Designing a minibinder against an archaeal PsbP domain protein

The target is the PsbP C-terminal domain-containing protein of a Thermoprotei archaeon.

Target sequence: MSETSDQEFELFAAYKISIEYPSGWEIQIKALKRDQGVVSFKSKNEECVCTLTWGPLKGVQKKFSDPEEQAQSVIDGFREKSGIKDFALLEKRRLTINGHEAAMLRVKAKLKLGSLLSRTWLSSNIQALYLYCDETERYLIVYALSPPQEDDYLNIFSHMIQSLKCH

Starting binder: MSEEDEFLAQLLRMQINKYVKFIFPDNPKLIEKYKKWIEKMSLDQLNVLFDVIEELYNEAKRRRKQ

Here is the predicted structure of the unmutated complex.
């Protein structure tokens, strides 16, 4: 009874890739092929958008030897990008997701929106998981964009990545 | 396009959608048209659209306070 939130989850599955996502979220499919997918899961108010992407493993292996190297490259890119301020790396670690080595990152930053005329900066919490599946020769990426003050979205992302299956 | 640029593009889409819903709350066809349109836009196009949509949002917000 002291639980702060009870979130139900549903299953998305295609081409031997599956992930659990929150019940009632909108699914948007931009690409759905065995070796290329882009599927977004959007909260009702679009405060949080989680995107599952997959593609040919050899494509990312031209640049990175493992998921942690890819995660580090994203972190380095954030530090170099103009239009970002108050960048904070909150977490980067290795983990195992259903028998596969993976890496995850969590950052907070303010990102400048609009052209040179805009003065708007949006604070965002950004989480990403990188996973290489040798079995099917695919990379997988799950990332989430959410408000920085909402702990519920941290728990949702954790559930989603732990549920991820790639074969 | 870098992953950082992909994150920024998605943040722009999320914010544009929120503003459009505020500006035109009773027009679901227009809201859906913007949702489809921005999915096809480049980052540069999204930034330019954001400038315009933000001005409309600010004007709509001012009128509701009067």
């Amino acid at each position: 009874m002291s639980e702060t939130s009870d979130q139900e989850f549903e299953l998305f599955a295609a081409y031997k890739i599956s992930i659990e996502y929150p019940s009632g979220w909108e699914i948007q499919i931009k690409a759905l092929k065995r070796d290329q997918g882009v599927v977004s899961f959007k909260s009702k108010n679009e405060e949080c958008v989680c995107t599952l992407t997959w593609g040919p493993l050899k494509g990312v292996q031209k640049k990175f030897s493992d998921p942690e190297e890819q995660a580090q490259s994203v972190i380095d890119g954030f530090r170099e990008k103009s239009g970002i301020k108050d960048f904070a790396l909150l977490e980067k670690r290795r983990l195992t997701i259903n028998g596969h080595e993976a890496a995850m990152l969590r950052v907070k930053a303010k990102l400048k929106l609009g052209s040179l005329l805009s003065r708007t900066w949006l604070s965002s919490n950004i989480q990403a998981l990188y996973l290489y599946c040798d079995e099917t020769e695919r990379y997988l990426i799950v990332y989430a964009l959410s408000p920085p003050q909402e702990d519920d979205y941290l728990n949702i992302f954790s559930h989603m990545i732990q549920s991820l299956k790639c074969h | 396009m870098s992953e950082e640029d992909e994150f920024l593009a998605q943040l722009l889409r999320m914010q544009i959608n929120k503003y459009v819903k505020f500006i035109f709350p009773d027009n679901p066809k227009l809201i859906e048209k913007y949702k489809k349109w921005i999915e096809k836009m480049s980052l540069d196009q999204l930034n330019v659209l954001f400038d315009v949509i933000e001005e409309l949002y600010n004007e709509a917000k001012r009128r509701r306070k009067q």

All structures and binding effects here are computed, not measured.

1. The first mutant changes binder leucine 8 to tyrosine, methionine 14 to phenylalanine and lysine 18 to asparagine. It is predicted to bind far more loosely than the starting design, which remains our baseline. Originally, Leu8 rests on target Leu111, Met14 lies against target Cys48, Val49 and Leu145, and Lys18 grazes target Asn45. The rigid rings may fit poorly, but the mutant cannot be placed reliably, so there are no new contacts to inspect.

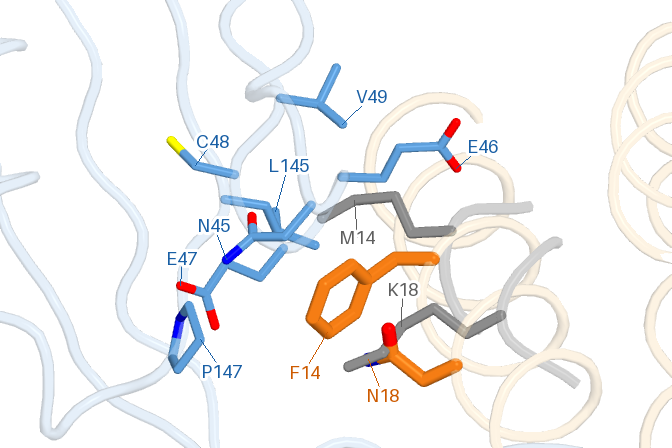
Methionine 14 to phenylalanine and lysine 18 to asparagine near target Asn45, Val49 and Leu145, with old side chains gray, new ones orange and target residues blue. Throughout, dashed lines are the polar contacts of just the one model drawn; the discussion ignores those that don't recur across predictions.

2. Changing phenylalanine 7 to isoleucine, glutamine 10 to isoleucine and asparagine 47 to tyrosine gives, by the model's reckoning, a weaker binder than the baseline. Both isoleucines keep their predecessors' partners, though Ile7 may fill the hydrophobic patch of target Phe78, Ile126, Tyr143 and Leu145 less well than a ring. Binder Tyr47 loses a hydrogen bond to the target Gly114 backbone, and binder Phe50 slips off target Gly114 and Thr120.

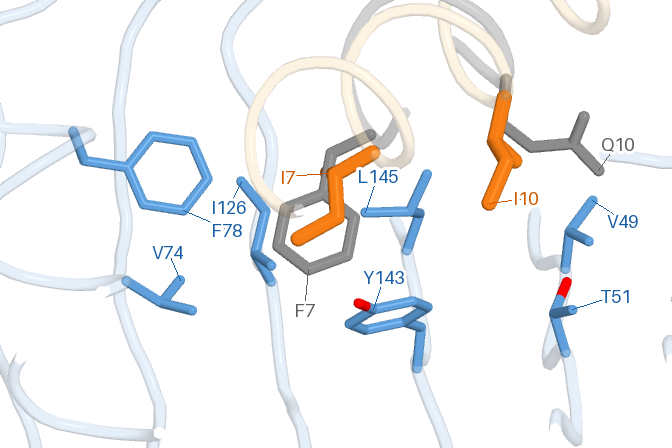
Phenylalanine 7 to isoleucine and glutamine 10 to isoleucine, with target Val49, Phe78, Ile126 and Tyr143.

3. With glutamate 4 to arginine, glutamate 39 to asparagine and phenylalanine 50 to leucine, the interface is expected to become much weaker. Binder Arg4 brings a positive charge beside target Lys81, neutral Asn39 gives up the salt bridges to target Lys30 and Lys42, and the smaller Leu50 no longer reaches target Thr120. Poorer charge matching probably contributes.

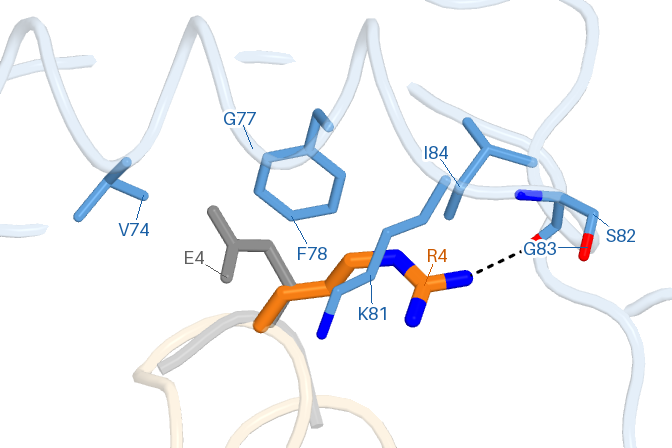
Glutamate 4 to arginine, with target Phe78, Lys81, Ser82 and Ile84.

4. Set against the baseline, the mutant with glutamine 15 to leucine, glutamate 39 to aspartate and phenylalanine 50 to tryptophan is computed to be far worse. Binder Asp39 keeps its charge but loses the salt bridges, which suggests that reach matters too. Binder Trp50 misses target Thr120 despite its size, and binder Leu15 shifts from target Leu113 to Leu122.

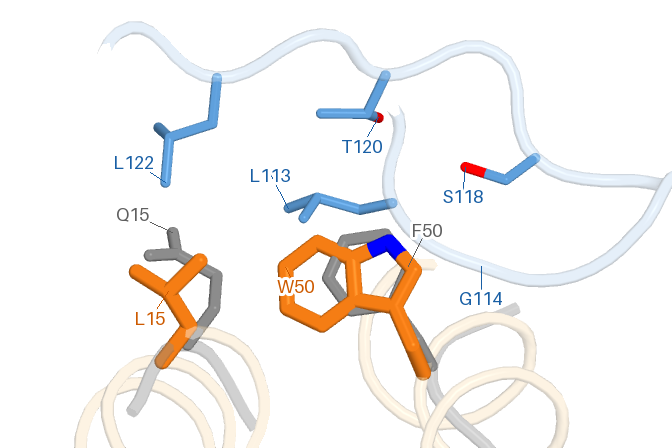
Phenylalanine 50 to tryptophan and glutamine 15 to leucine, with target Leu113, Thr120 and Leu122.

5. Next come leucine 8 to arginine, leucine 11 to alanine and lysine 18 to arginine. This mutant is predicted to bind more tightly and becomes the baseline. Binder Arg8 still lies against target Leu111 and adds a hydrogen bond to the target Lys112 backbone, while binder Arg18 bonds to the backbone of target Asn45. Arginine offers both a greasy stem and a hydrogen-bonding tip. These gains may outweigh the packing that binder Ala11 gives up, or the smaller residue may let the helix settle.

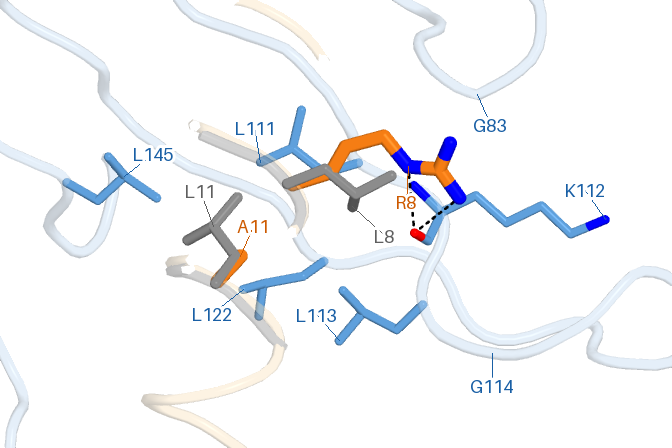
Leucine 8 to arginine and leucine 11 to alanine, with target Leu111, Lys112 and Leu122.

6. The mutant with glutamate 4 to phenylalanine, glutamate 6 to glutamine and methionine 14 to leucine is modelled as about as good a binder as the baseline, and is not kept. Binder Phe4 extends its packing to target Val74, and binder Leu14 keeps methionine's partners. Perhaps offsetting the gain, binder Gln6 loses the hydrogen bond to target Tyr143, and binder Asp5 its salt bridge to target Lys81.

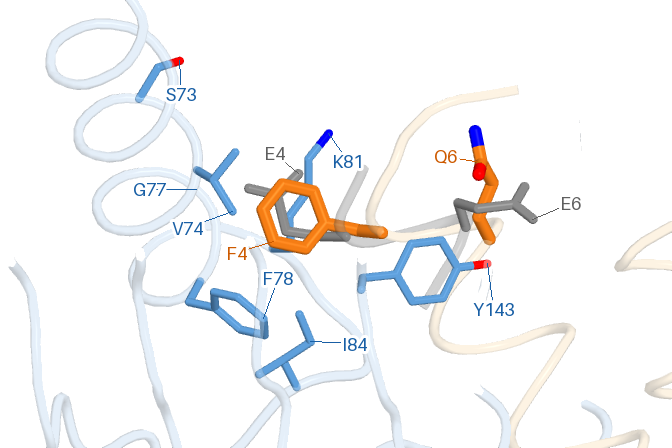
Glutamate 4 to phenylalanine and glutamate 6 to glutamine, with target Val74, Phe78 and Tyr143.

7. Under leucine 12 to methionine, arginine 18 to lysine and aspartate 51 to alanine, the predicted interface weakens. Binder Met12 touches target Leu113 as leucine does, so the polar losses are the likelier cause. Binder Lys18 drops the bond to the target Asn45 backbone, and binder Ala51 cannot reproduce aspartate's hydrogen bonds to target Ser115.

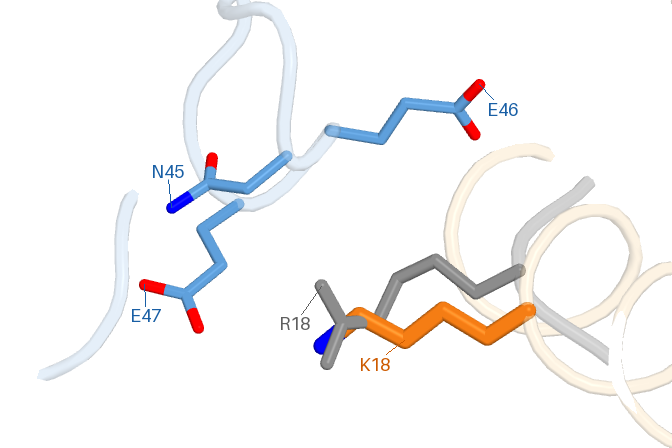
Arginine 18 to lysine, with target Asn45, Glu46 and Glu47.

8. Compared with the baseline, aspartate 5 to glycine, arginine 18 to lysine and asparagine 47 to serine give a much worse prediction. Binder Ser47 still holds the target Gly114 backbone. However, binder Lys18 again loses arginine's backbone bond, and binder Gly5 forfeits the salt bridge to target Lys81. Glycine may also fray the helix, which would fit nearby Glu3 letting go of target Gln70 and Tyr130.

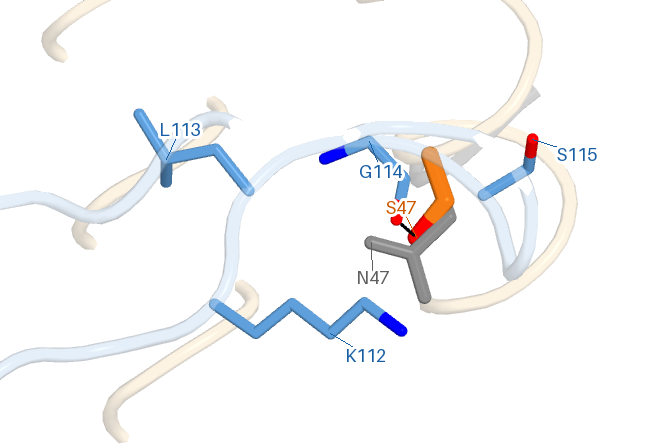
Asparagine 47 to serine, with target Gly114 and Ser115.

9. With glutamate 3 to asparagine, alanine 11 to leucine and glutamate 39 to asparagine, the binder is predicted to hold the target more loosely. Restoring Leu11 recovers packing against target Leu111, Leu122, Ser124 and Leu145. Any benefit seems outweighed, as binder Asn3 loses the hydrogen bonds to target Gln70 and Tyr130, and binder Asn39 the salt bridges to target Lys30 and Lys42.

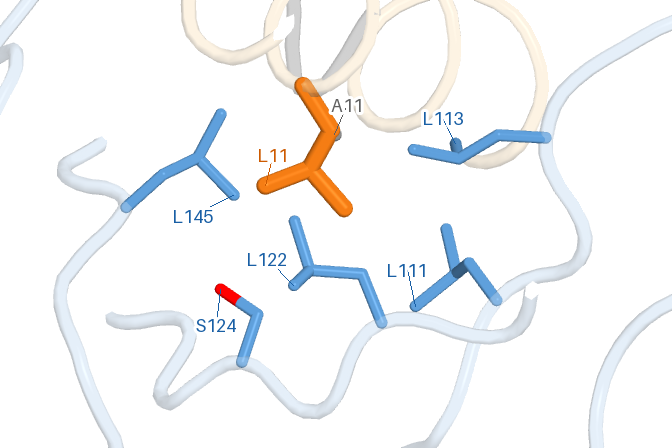
Alanine 11 to leucine, with target Leu111, Leu122, Ser124 and Leu145.

10. Changing glutamate 4 to aspartate, glutamine 10 to glutamate and aspartate 51 to glutamate makes, by the model's estimate, a far weaker binder. New salt bridges do form, from binder Asp4 to target Lys81 and from binder Glu10 to target Lys30, and binder Glu51 still bonds to target Ser115. But Asp4 abandons target Gly77, Phe78 and Ile84, and Glu10 puts a charge against hydrophobic target Val49 and Leu145, probably at a cost in lost hydration.

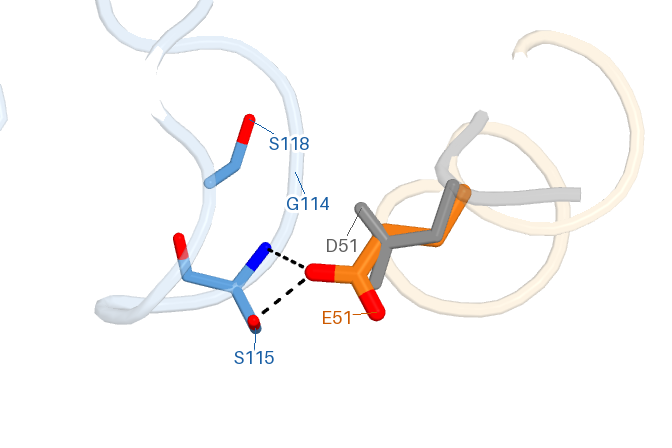
Aspartate 51 to glutamate, with target Gly114, Ser115 and Ser118.

11. Under serine 2 to aspartate, glutamate 3 to glutamine and leucine 56 to methionine, the interface is expected to strengthen, and all three replacements join the baseline. Where serine only brushes target Lys81, binder Asp2 forms a salt bridge, a plausible contributor. Binder Gln3 keeps the hydrogen bond to target Tyr130 but not to target Gln70. Binder position 56 has no lasting target contact with either side chain.

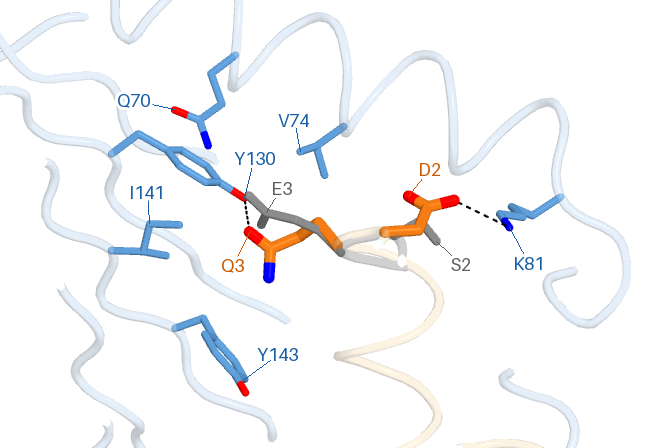
Glutamate 3 to glutamine and serine 2 to aspartate, with target Gln70, Lys81 and Tyr130.

12. Against that baseline, glutamate 4 to tyrosine, leucine 12 to alanine and methionine 14 to leucine give better computed binding and are carried forward. Binder Tyr4 covers the same surface as glutamate and adds hydrogen bonds to the backbone of target Val74 and Gly77. Binder Ala12 nearly leaves target Leu113, binder Leu14 trades target Cys48 and Leu145 for Glu47, and binder Gln10 gains bonds to target Ser40 and Thr51. Mutant 6 pairs Leu14 with Phe4 for no gain, hinting that a polar ring helps, though other residues differ too.

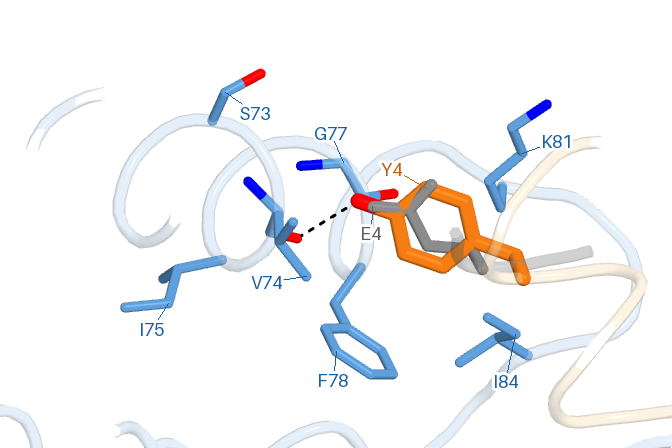
Glutamate 4 to tyrosine, with target Val74, Gly77, Phe78 and Lys81.

13. The mutant carrying glutamine 10 to lysine, alanine 12 to leucine and glutamate 39 to glutamine is predicted to bind more loosely. Glutamine's amide both donates and accepts hydrogen bonds, whereas binder Lys10 can only donate, and the bonds to target Ser40, Thr51 and Tyr143 disappear. Binder Gln39 has glutamate's length but no charge for salt bridges. Renewed contact between binder Leu12 and target Leu113 apparently cannot compensate.

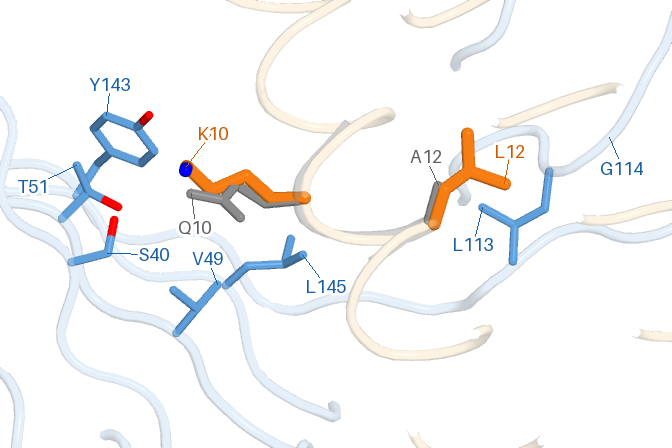
Glutamine 10 to lysine and alanine 12 to leucine, with target Ser40, Thr51, Leu113 and Tyr143.

14. By the model's reckoning, glutamine 10 to asparagine, glutamate 32 to phenylalanine and glutamate 39 to aspartate make a weaker binder than the baseline. Binder Phe32 removes a like charge near target Glu26, but the other replacements seem too short. Binder Asn10 loses glutamine's hydrogen bonds, and binder Asp39 pairs with target Lys42 but no longer with Lys30.

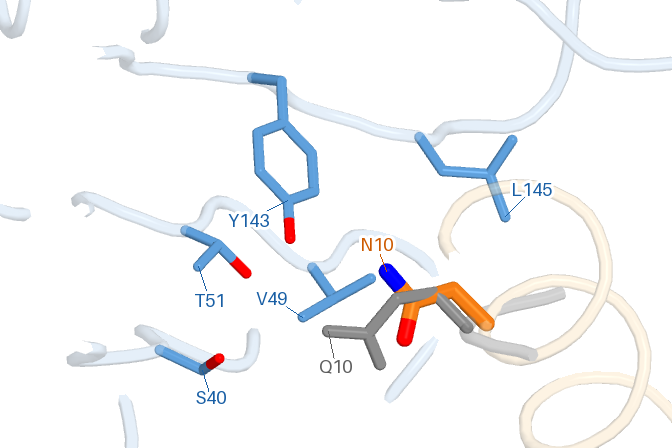
Glutamine 10 to asparagine, with target Ser40, Val49, Thr51 and Tyr143.

15. With aspartate 2 to asparagine, arginine 8 to asparagine and glutamate 39 to aspartate, the modelled interface becomes far weaker. Binder Asn8 still bonds to the target backbone but lacks arginine's packing against target Gly83, Leu111 and Lys112. Binder Asn2 and Asp39 lose salt bridges to target Lys81 and Lys30, respectively. The losses probably add up.

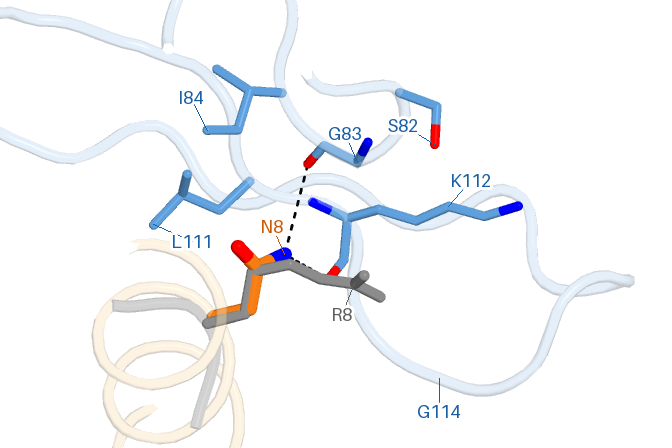
Arginine 8 to asparagine, with target Gly83, Leu111 and Lys112.

16. Relative to the baseline, phenylalanine 7 to tyrosine, asparagine 17 to isoleucine and asparagine 47 to aspartate give a roughly equivalent prediction and are not kept. Binder Tyr7 occupies the same hydrophobic patch as phenylalanine. Binder Ile17 and Asp47 stay against target Glu46 and Gly114, respectively, without the former hydrogen bonds, suggesting those bonds are dispensable here.

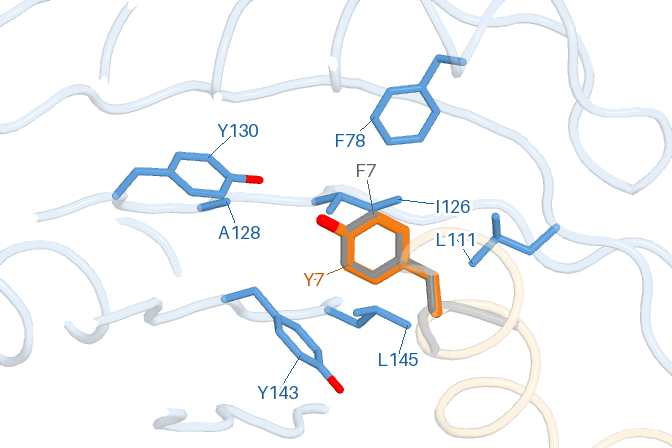
Phenylalanine 7 to tyrosine, with target Phe78, Ile126, Tyr143 and Leu145.

17. With aspartate 2 to serine, tyrosine 4 to histidine and alanine 60 to valine, the mutant is predicted to bind much like the baseline, which stays. Binder His4, another polar ring, retains tyrosine's packing and bonds to the backbone of target Val74 and Phe78. Binder position 60 remains out of steady contact. Binder Ser2 loses the salt bridge to target Lys81, so that pairing appears inessential in this setting.

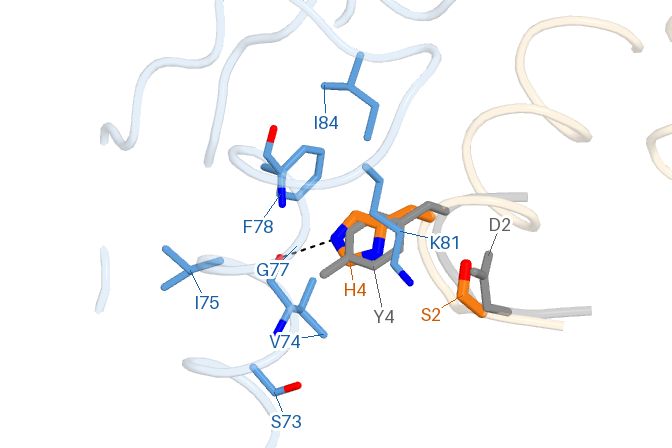
Tyrosine 4 to histidine and aspartate 2 to serine, with target Val74, Phe78 and Lys81.

The best design is mutant 12, which also carries the replacements of mutants 5 and 11. It has a confidently modelled interface and is predicted to bind far better than the start.

Final binder: MDQYDEFRAQAARLQINRYVKFIFPDNPKLIEKYKKWIEKMSLDQLNVLFDVIEEMYNEAKRRRKQ

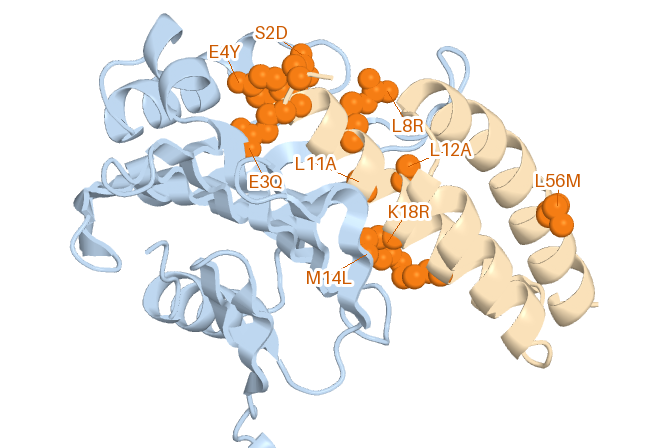
The whole final complex, with the target pale blue, the binder pale orange and side chains that differ from the start as orange spheres.

Since no replacement is tested alone, what this target wants must be inferred. The binder's first helix carries most of the interface. There the predictions favor a hydrogen-bonding ring, tyrosine or histidine, at position 4 against the target helix around Gly77, and phenylalanine or tyrosine at 7 on the neighboring hydrophobic patch. They favor glutamine at 10 for target Ser40, Thr51 and Tyr143, and arginines at 8 and 18 to reach the backbone of target loops. Alanine suffices at 11 and 12, and leucine or methionine at 14.

On the other binder helices, the predictions favor Glu39, with the charge and length to pair with target Lys30 and Lys42, along with Phe50 against target Leu113, Gly114 and Thr120, and Asp51 bonded to target Ser115. They disfavor mutants with arginine or aspartate at binder position 4, glycine at 5, or tyrosine or asparagine at 8. Even conservative replacements deserve caution at 10, 39, 50 and 51, since every mutant altering one of these is predicted to bind more weakly.